# Side-chain requirements of a minibinder against a response regulator receiver protein

The binding site on this *Roseiflexus* response regulator receiver protein places nonpolar side chains beside aspartates and exposed backbone. A binder must cover the former while replacing the hydrogen bonds that the polar groups would otherwise make with water.

Target sequence: MTPHILIVEDSRTQALRFQLELQRCGARVDIARDGIQGWECARALRPTAIVLDIDLPGIDGYTLCQRLKQEPATSAVPIIMLTHREDARSAQTGLEAGADDYIPKDEFAEQNLIESLRALGVLTQT

Starting minibinder, 89 residues: MSDSDEKAIISFLFAMRRELRIYKDEEDREQLEKMARILLSLLNDEIDVPEAIKEAGELIKEVKNEKIKEFFNEIYEFLVKVLEKELSQ

Folding the sequences together gives this model.
Amino acid sequence: MTPHILIVEDSRTQALRFQLELQRCGARVDIARDGIQGWECARALRPTAIVLDIDLPGIDGYTLCQRLKQEPATSAVPIIMLTHREDARSAQTGLEAGADDYIPKDEFAEQNLIESLRALGVLTQT
Amino acid sequence: MSDSDEKAIISFLFAMRRELRIYKDEEDREQLEKMARILLSLLNDEIDVPEAIKEAGELIKEVKNEKIKEFFNEIYEFLVKVLEKELSQ
Repeated sequence: MTPHILIVEDSRTQALRFQLELQRCGARVDIARDGIQGWECARALRPTAIVLDIDLPGIDGYTLCQRLKQEPATSAVPIIMLTHREDARSAQTGLEAGADDYIPKDEFAEQNLIESLRALGVLTQT
Repeated sequence: MSDSDEKAIISFLFAMRRELRIYKDEEDREQLEKMARILLSLLNDEIDVPEAIKEAGELIKEVKNEKIKEFFNEIYEFLVKVLEKELSQ
């Protein structure tokens, strides 16, 4: 089964960065550019996983995560937060919002994202 | 505890959340949840590091699943290192 990943990210450059890596792993990728579009796309597409930036226009990433986890149609979908926020408090807030992982946008972010998706059973082990 | 120590604890919590998606055995799931509560209590300043070590150590004695026990031992050893660092300051 081909994994279908929704990236919610307002930066075109960052969205393409992660889209290309996930496509190399055999995933189909859709991109939403704000929290409202992310909400609409997640419910319409019912992806196998969501990669979510916290700093979004419209609904912020923490709020979006909470709503998606409360919505029966999407509550089982793994949500990985991918963000420039590297402090413990931000990571704990992500945990409390219901995220399934929290990955800083650093030089290792692509590999860490792939490893997280593998650990969550979304991508196959290599 | 430092910011990096807290981030490590949060990383253990995310790892346990991922494990809870895999393990179906009721006892295994209950033990993962108990360790998660210990670590959350530590993050929320409800218990201190010596108390977290004591509670984690008691929980580990009850674990039968060897992979879970190995994971919990990693957490235990991390907590011991946090305490050692605090005592050396």

In the starting model, the binder's first helix lay across the site. Its Asp3, Lys7 and Ile10 met the region around target Ala88, while Leu13, Phe14 and Arg17 gathered around target Leu95. Binder Arg18 and Arg21 paired with target Asp101 and Asp100, respectively, and Leu43 and Asn44 of the binder's second helix met target Gln92.

All structures and outcomes described here were computed, and none was measured in an experiment. Each mutant was made from the best design so far and compared with it; substitutions always refer to the binder.

## 1. Arg18 to Lys, Glu19 to Met

This pair was predicted to boost binding and was carried forward. Lys18 kept the salt bridge to target Asp101 and the contact with Leu120, and added a hydrogen bond to Ser116. Position 19 made no lasting contact, so lysine was the likelier contributor, although it was not tested alone.

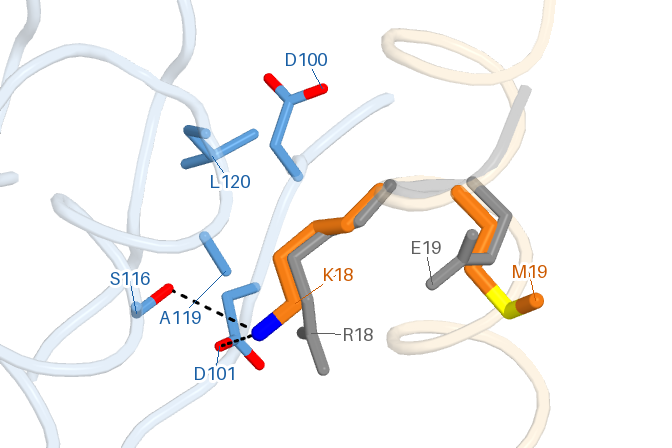
Arg18 to Lys and Glu19 to Met, with old side chains gray, new ones orange, and target residues including Asp101, Ser116 and Leu120 blue. Throughout, dashed lines are the polar contacts of just the one model drawn; only those that persist from model to model count as bonds in the text.

## 2. Asp3 to Glu, Ile10 to Val, Arg21 to Gln, Phe78 to His

The mutant was predicted to bind far worse. Gln21 replaced the salt bridge to target Asp100 with a hydrogen bond and lost Ala76 and Pro78, while Val10 no longer reached target Ala88. His78 lay outside the interface but may have disturbed the binder's fold.

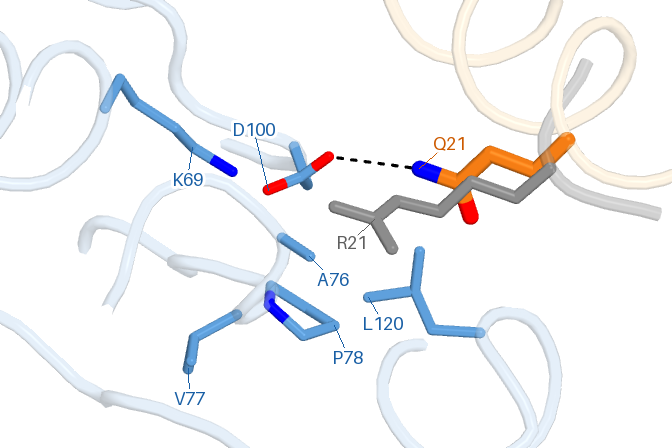
Arg21 to Gln near target Ala76, Pro78 and Asp100.

## 3. Asp3 to Asn, Lys7 to Leu, Leu13 to Val, Leu40 to Met

The modelled interaction became weaker. Leu7 gave up the hydrogen bond to the backbone of target Glu86, whereas Asn3 still bonded to target Ala88, and Val13 and Met40 both rested against target Leu95. No single cause could be identified.

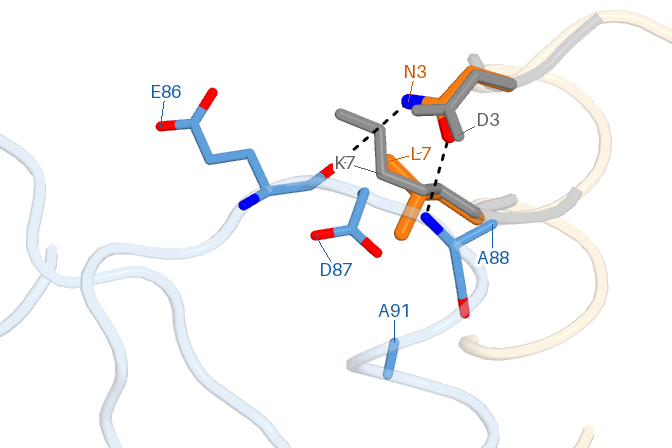
Lys7 to Leu and Asp3 to Asn beside target Glu86, Asp87 and Ala88.

## 4. Glu6 to Met, Ile10 to Ala, Arg17 to Lys, Arg21 to His

These substitutions were predicted to destabilize the complex greatly, and the binder could not be placed reliably. Alanine would remove much of the side chain that had covered target Ala88, Ala91 and Gln92, a plausible but unconfirmed explanation.

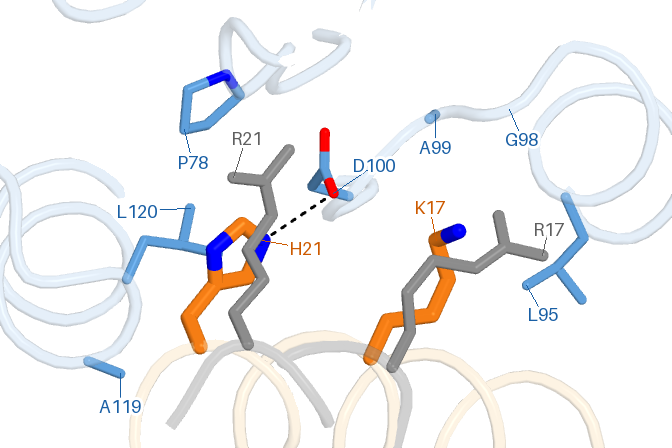
Arg21 to His and Arg17 to Lys with target Pro78, Leu95 and Asp100.

## 5. Asp3 to Thr, Lys7 to His, Leu13 to Ile, Phe14 to Tyr

The combination was computed to be highly unfavorable. Thr3 and His7 lost the hydrogen bonds to the target backbone at Ala88 and Glu86. Tyr14 kept the ring's contacts and bonded to the backbone of target Ala91 and Leu95, though these bonds may not have repaid the cost of burying a hydroxyl.

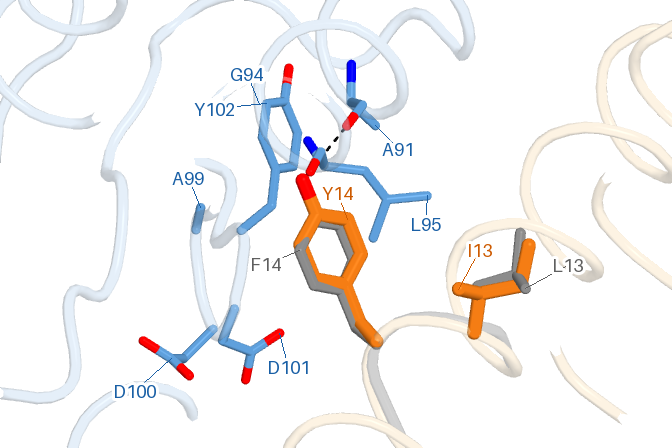
Phe14 to Tyr and Leu13 to Ile near target Ala91, Leu95 and Tyr102.

## 6. Asp3 to Glu, Glu6 to Arg, Lys7 to Leu, Ile22 to Val

Predicted to bind better, this mutant became the best design so far. The longer Glu3 kept the backbone hydrogen bond to target Ala88 and also lay against that residue, as did Leu7. Arg6 and Val22 only grazed the target. Glu3 and Leu7 had each appeared in a poorer mutant, so the gain could be assigned only to the set.

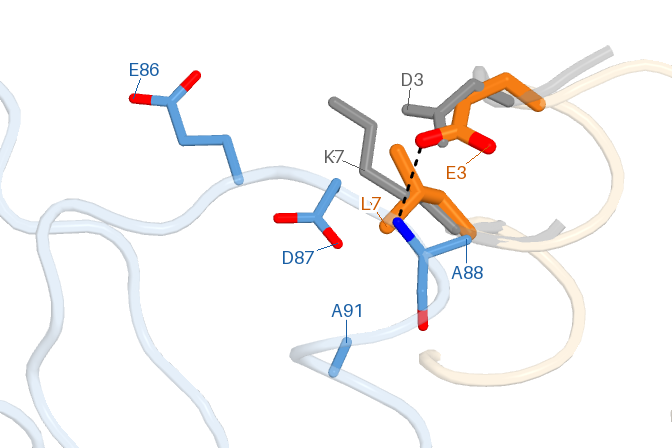
Lys7 to Leu and Asp3 to Glu around target Glu86, Asp87 and Ala88.

## 7. Arg21 to His, Glu70 to Lys

Predicted binding was essentially unchanged, and the pair was not kept. His21 lost the salt bridge to target Asp100 but hydrogen-bonded to it and nestled against Pro78 and Leu120, apparently a fair exchange. Binder Lys70 had no steady partner on the target.

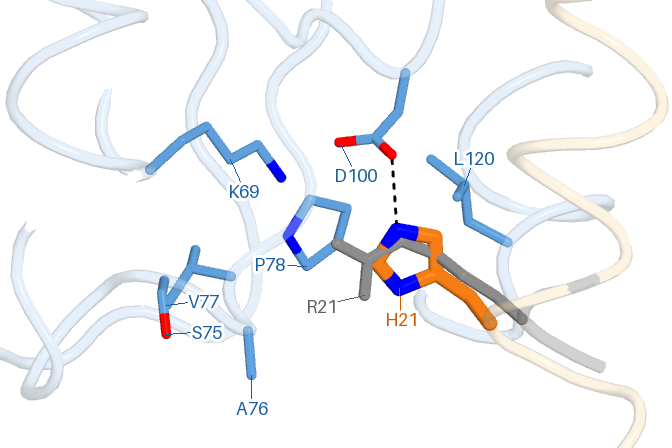
Arg21 to His among target Pro78, Asp100 and Leu120.

## 8. Arg6 to Ile, Arg17 to Val

These changes were predicted to diminish binding. Val17 touched target Asp100, but its side chain could not donate arginine's hydrogen bonds to the backbone of Leu95 and Ala99. The binder's second helix also lost target Gln92, and the new contact between Ile6 and target Ala88 evidently did not compensate.

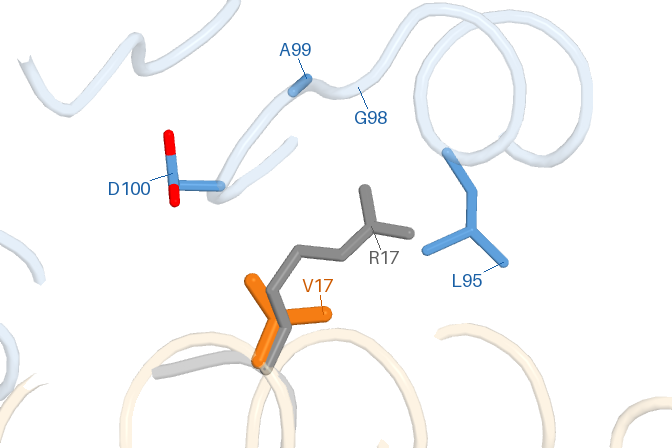
Arg17 to Val beside target Leu95, Ala99 and Asp100.

## 9. Glu3 to Trp, Lys18 to Arg, Leu43 to Tyr, Asn44 to Phe

The modelled interaction weakened sharply. Trp3, Arg18 and Phe44 lost the hydrogen bonds to target Ala88, Ser116 and Gln92, respectively. New bonds from Arg18 to the backbone of target Asp100, and from Tyr43 to target Gln92, seemed insufficient to offset such widespread losses.

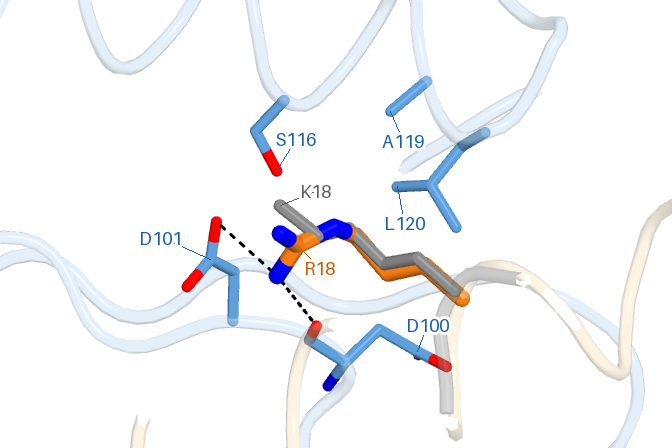
Lys18 to Arg near target Asp100, Asp101 and Ser116.

## 10. Arg17 to Lys, Arg21 to His

This mutant was computed to be neutral and was set aside. Lys17 still donated hydrogen bonds to the target backbone, now at Gly98 and Ala99, and His21 again engaged target Asp100. Tolerance of this pair suggested that the loss in mutant 4 involved Ala10 or Met6, although the backgrounds differed.

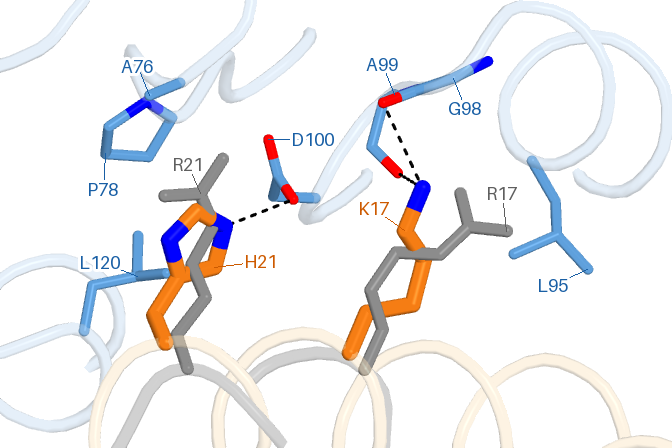
Arg21 to His and Arg17 to Lys alongside target Pro78, Gly98, Ala99 and Asp100.

## 11. Arg21 to His, Arg37 to Asp

The predicted stability of the complex stayed about the same, and neither substitution was retained. His21 again traded the salt bridge for a hydrogen bond and packing at target Asp100. Position 37 had no persistent target contact with either charge.

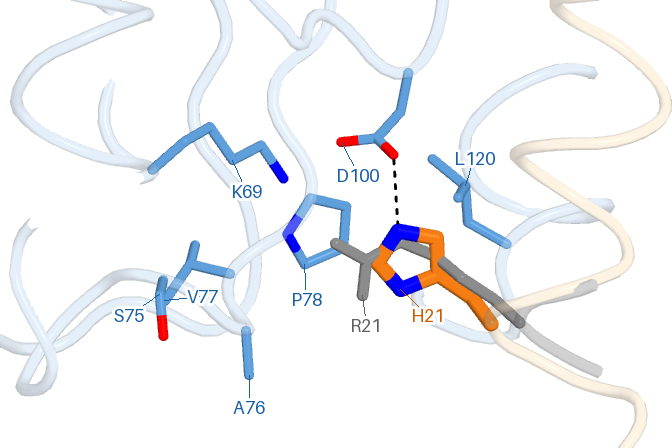
Arg21 to His with target Pro78, Asp100 and Leu120.

## 12. Ile10 to Asn, Leu13 to Met, Lys18 to Asn, Val22 to Tyr

Binding was predicted to be much worse, and no dependable arrangement of the complex emerged. Judging from the earlier structure, Asn10 would put a polar amide against the target's alanines, and Asn18 would forfeit the salt bridge to target Asp101.

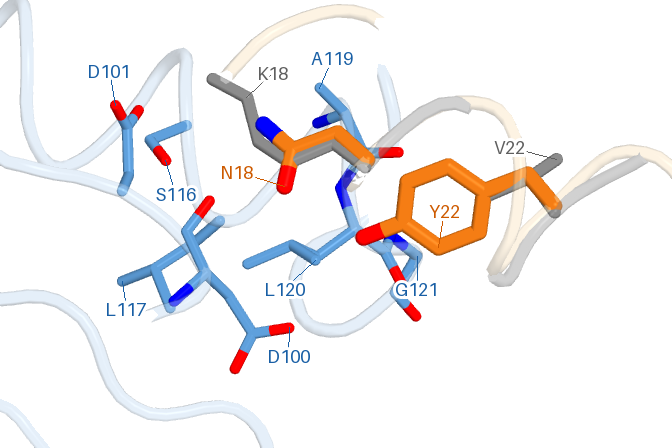
Lys18 to Asn and Val22 to Tyr, overlaid on the earlier design's pose near target Asp101, Ala119 and Leu120.

## 13. Arg6 to Gln, Phe14 to Lys, Arg17 to Phe, Arg21 to Tyr

This set was predicted to destabilize the complex severely, leaving the binder's position uncertain. The chemistry was probably mismatched: a charge replaced the ring lying against target Leu95 and Tyr102, while a ring replaced the hydrogen-bond donor at binder position 17.

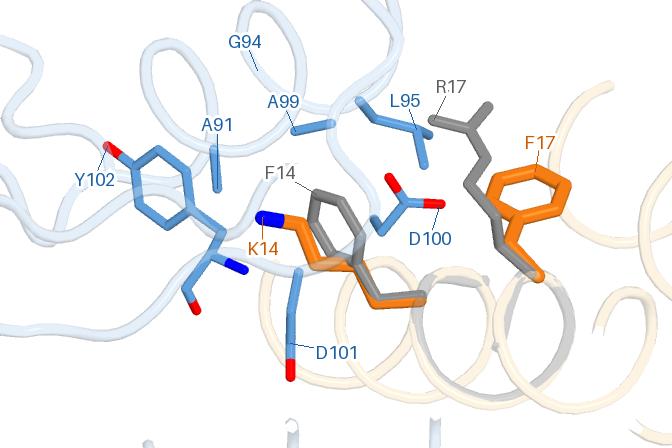
Phe14 to Lys and Arg17 to Phe, overlaid on the earlier design's pose near target Leu95, Ala99 and Tyr102.

## 14. Arg17 to Ser, Leu40 to Val

The two substitutions were computed to be strongly unfavorable. Ser17 merely brushed target Asp100, and Val40 lost a marginal contact with target Leu95. Serine can donate a hydrogen bond, but it was presumably too short to reach the carbonyls available to arginine or lysine.

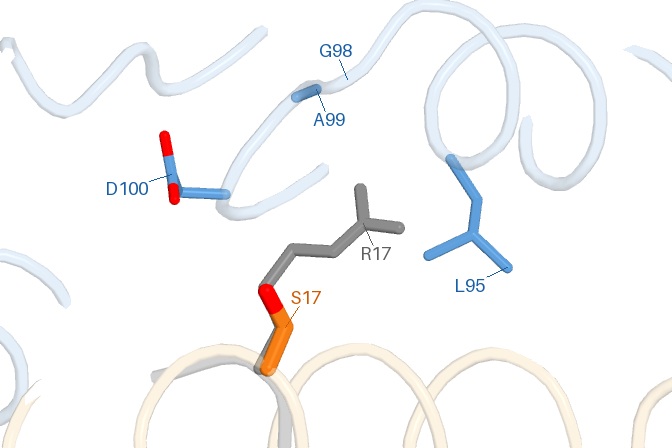
Arg17 to Ser near target Leu95, Ala99 and Asp100.

## 15. Phe14 to Ile, Arg21 to Tyr

A far weaker modelled interaction resulted. Ile14 retained target Leu95 and Asp101 but lost Ala99, Asp100 and Tyr102. Tyr21 packed much as the tolerated histidine had and hydrogen-bonded to target Lys69 and Asp100, making the missing phenyl ring at position 14 the more probable cause.

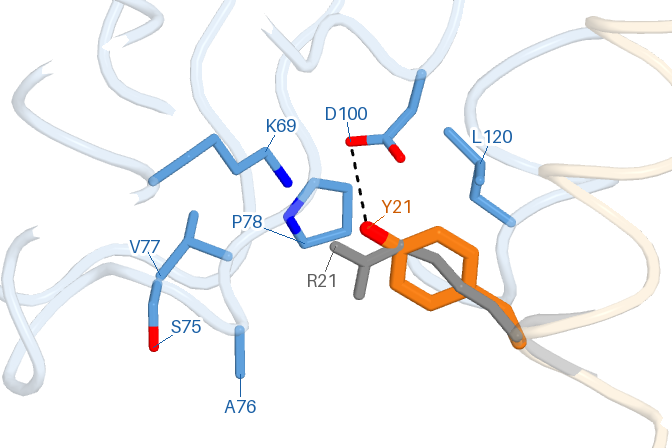
Arg21 to Tyr among target Lys69, Pro78, Asp100 and Leu120.

## 16. Ile10 to Val, Leu13 to Gly, Arg17 to Lys, Arg21 to His

This mutant was predicted to bind about as well as the best design so far, which remained in place. Val10 lost target Ala88 and Gly13 scarcely reached target Leu95. Binder Leu40, however, now met Leu95, perhaps compensating, while Lys17 formed a salt bridge to target Asp100.

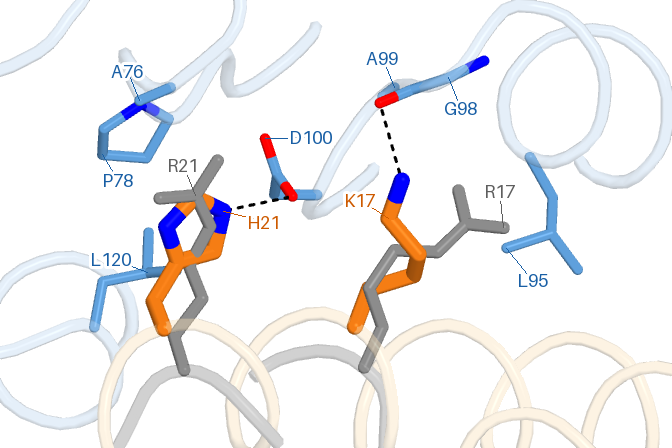
Arg21 to His and Arg17 to Lys beside target Leu95, Gly98 and Asp100.

## 17. Arg17 to Lys, Arg21 to Lys, Glu62 to Lys, Glu70 to Lys

Together, the lysines were predicted to diminish binding. Lys21 kept the salt bridge to target Asp100 and stayed near the like-charged Lys69, but lost Ala76 and Pro78. Binder positions 62 and 70 made no steady contact, although an effect of their reversed charges could not be excluded.

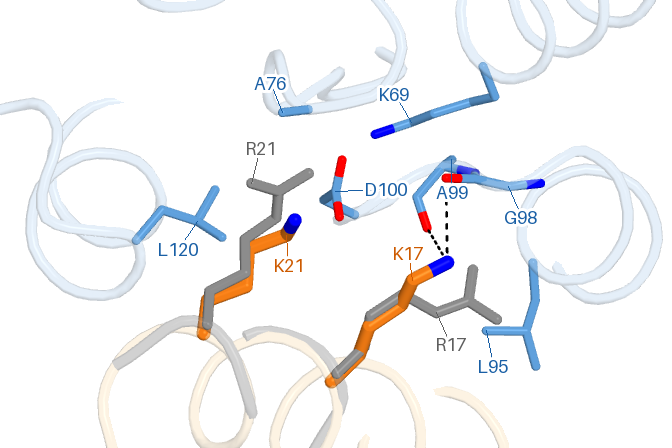
Arg21 to Lys and Arg17 to Lys near target Lys69, Ala99 and Asp100.

## 18. Leu7 to Phe, Ile10 to Val, Phe14 to Met, Arg17 to Gln

Predicted binding fell steeply. Met14 lost target Ala99 and Asp100, and Gln17 kept a backbone hydrogen bond to target Ala99 but left Leu95. Phe7 spread over more of the target, reaching Tyr102 and Pro104, which suggested that this extra packing at the edge could not replace the central contacts.

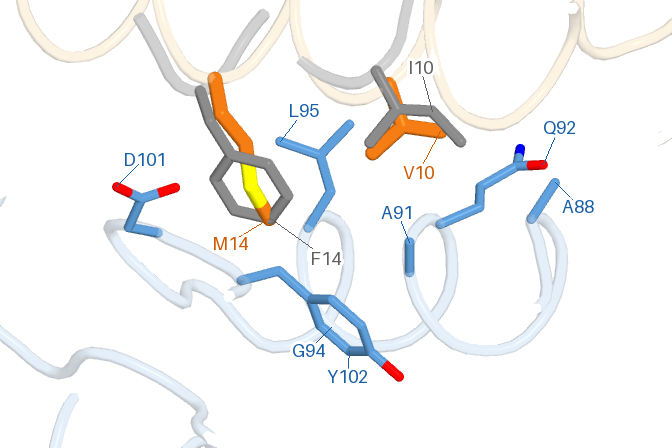
Phe14 to Met and Ile10 to Val with target Ala91, Leu95 and Tyr102.

## 19. Arg17 to Lys, Lys18 to Arg

The swap was predicted to destabilize the complex. Lys17 bonded to the target backbone but left Leu95, and Arg18 kept the salt bridge to target Asp101 without the bond to Ser116. Since Lys17 had been tolerated in mutants 10 and 16, the result supported a preference for lysine at position 18.

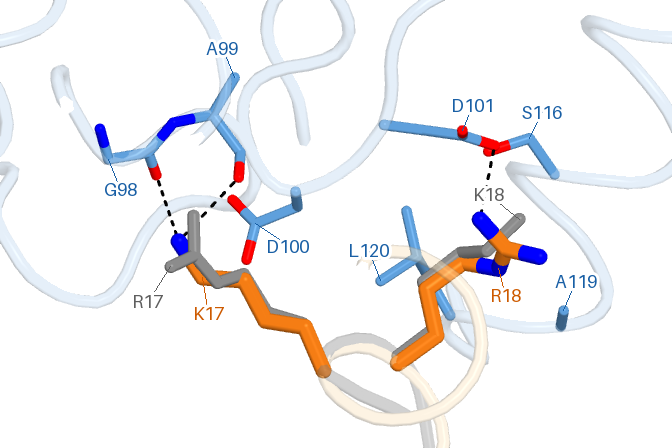
Lys18 to Arg and Arg17 to Lys beside target Ala99, Asp101 and Ser116.

## The final design and what the predictions favored

Mutant 6 was the best overall and was predicted to bind far better than the starting design, with a confidently modelled interface. It carried Asp3 to Glu, Glu6 to Arg, Lys7 to Leu, Arg18 to Lys, Glu19 to Met and Ile22 to Val.

Final sequence: MSESDRLAIISFLFAMRKMLRVYKDEEDREQLEKMARILLSLLNDEIDVPEAIKEAGELIKEVKNEKIKEFFNEIYEFLVKVLEKELSQ

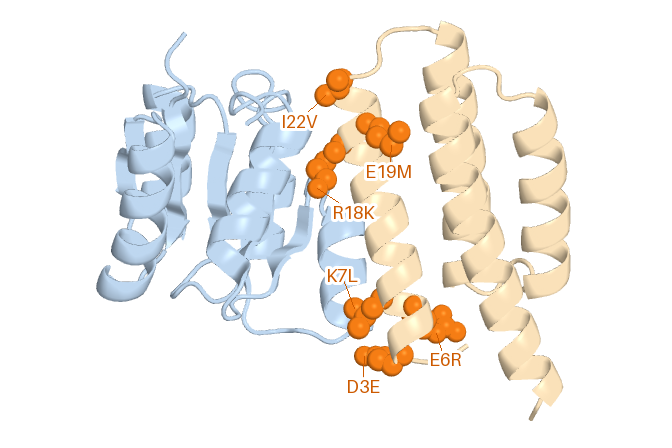
The final complex, with the target pale blue, the binder pale orange and side chains that differ from the start as orange spheres.

Because substitutions came in groups, the preferences at individual positions remained inferences. At the binder's centre, the predictions favored phenylalanine at 14 against target Leu95 and Tyr102, a long cationic donor at 17 for the target backbone near Ala99, and lysine at 18 to link target Asp101 and Ser116. Position 21 suited arginine or histidine, both of which engaged target Pro78 and Asp100 together.

Around this centre, they favored Glu3 and Leu7 at target Ala88, a branched nonpolar residue at 10, and Leu43 and Asn44 at target Gln92. Position 13 could accept even glycine in one combination. The changes to avoid, according to the predictions, were replacing Phe14, placing a short or nonpolar side chain at 17, making position 10 very small or polar, and removing the charge at 18.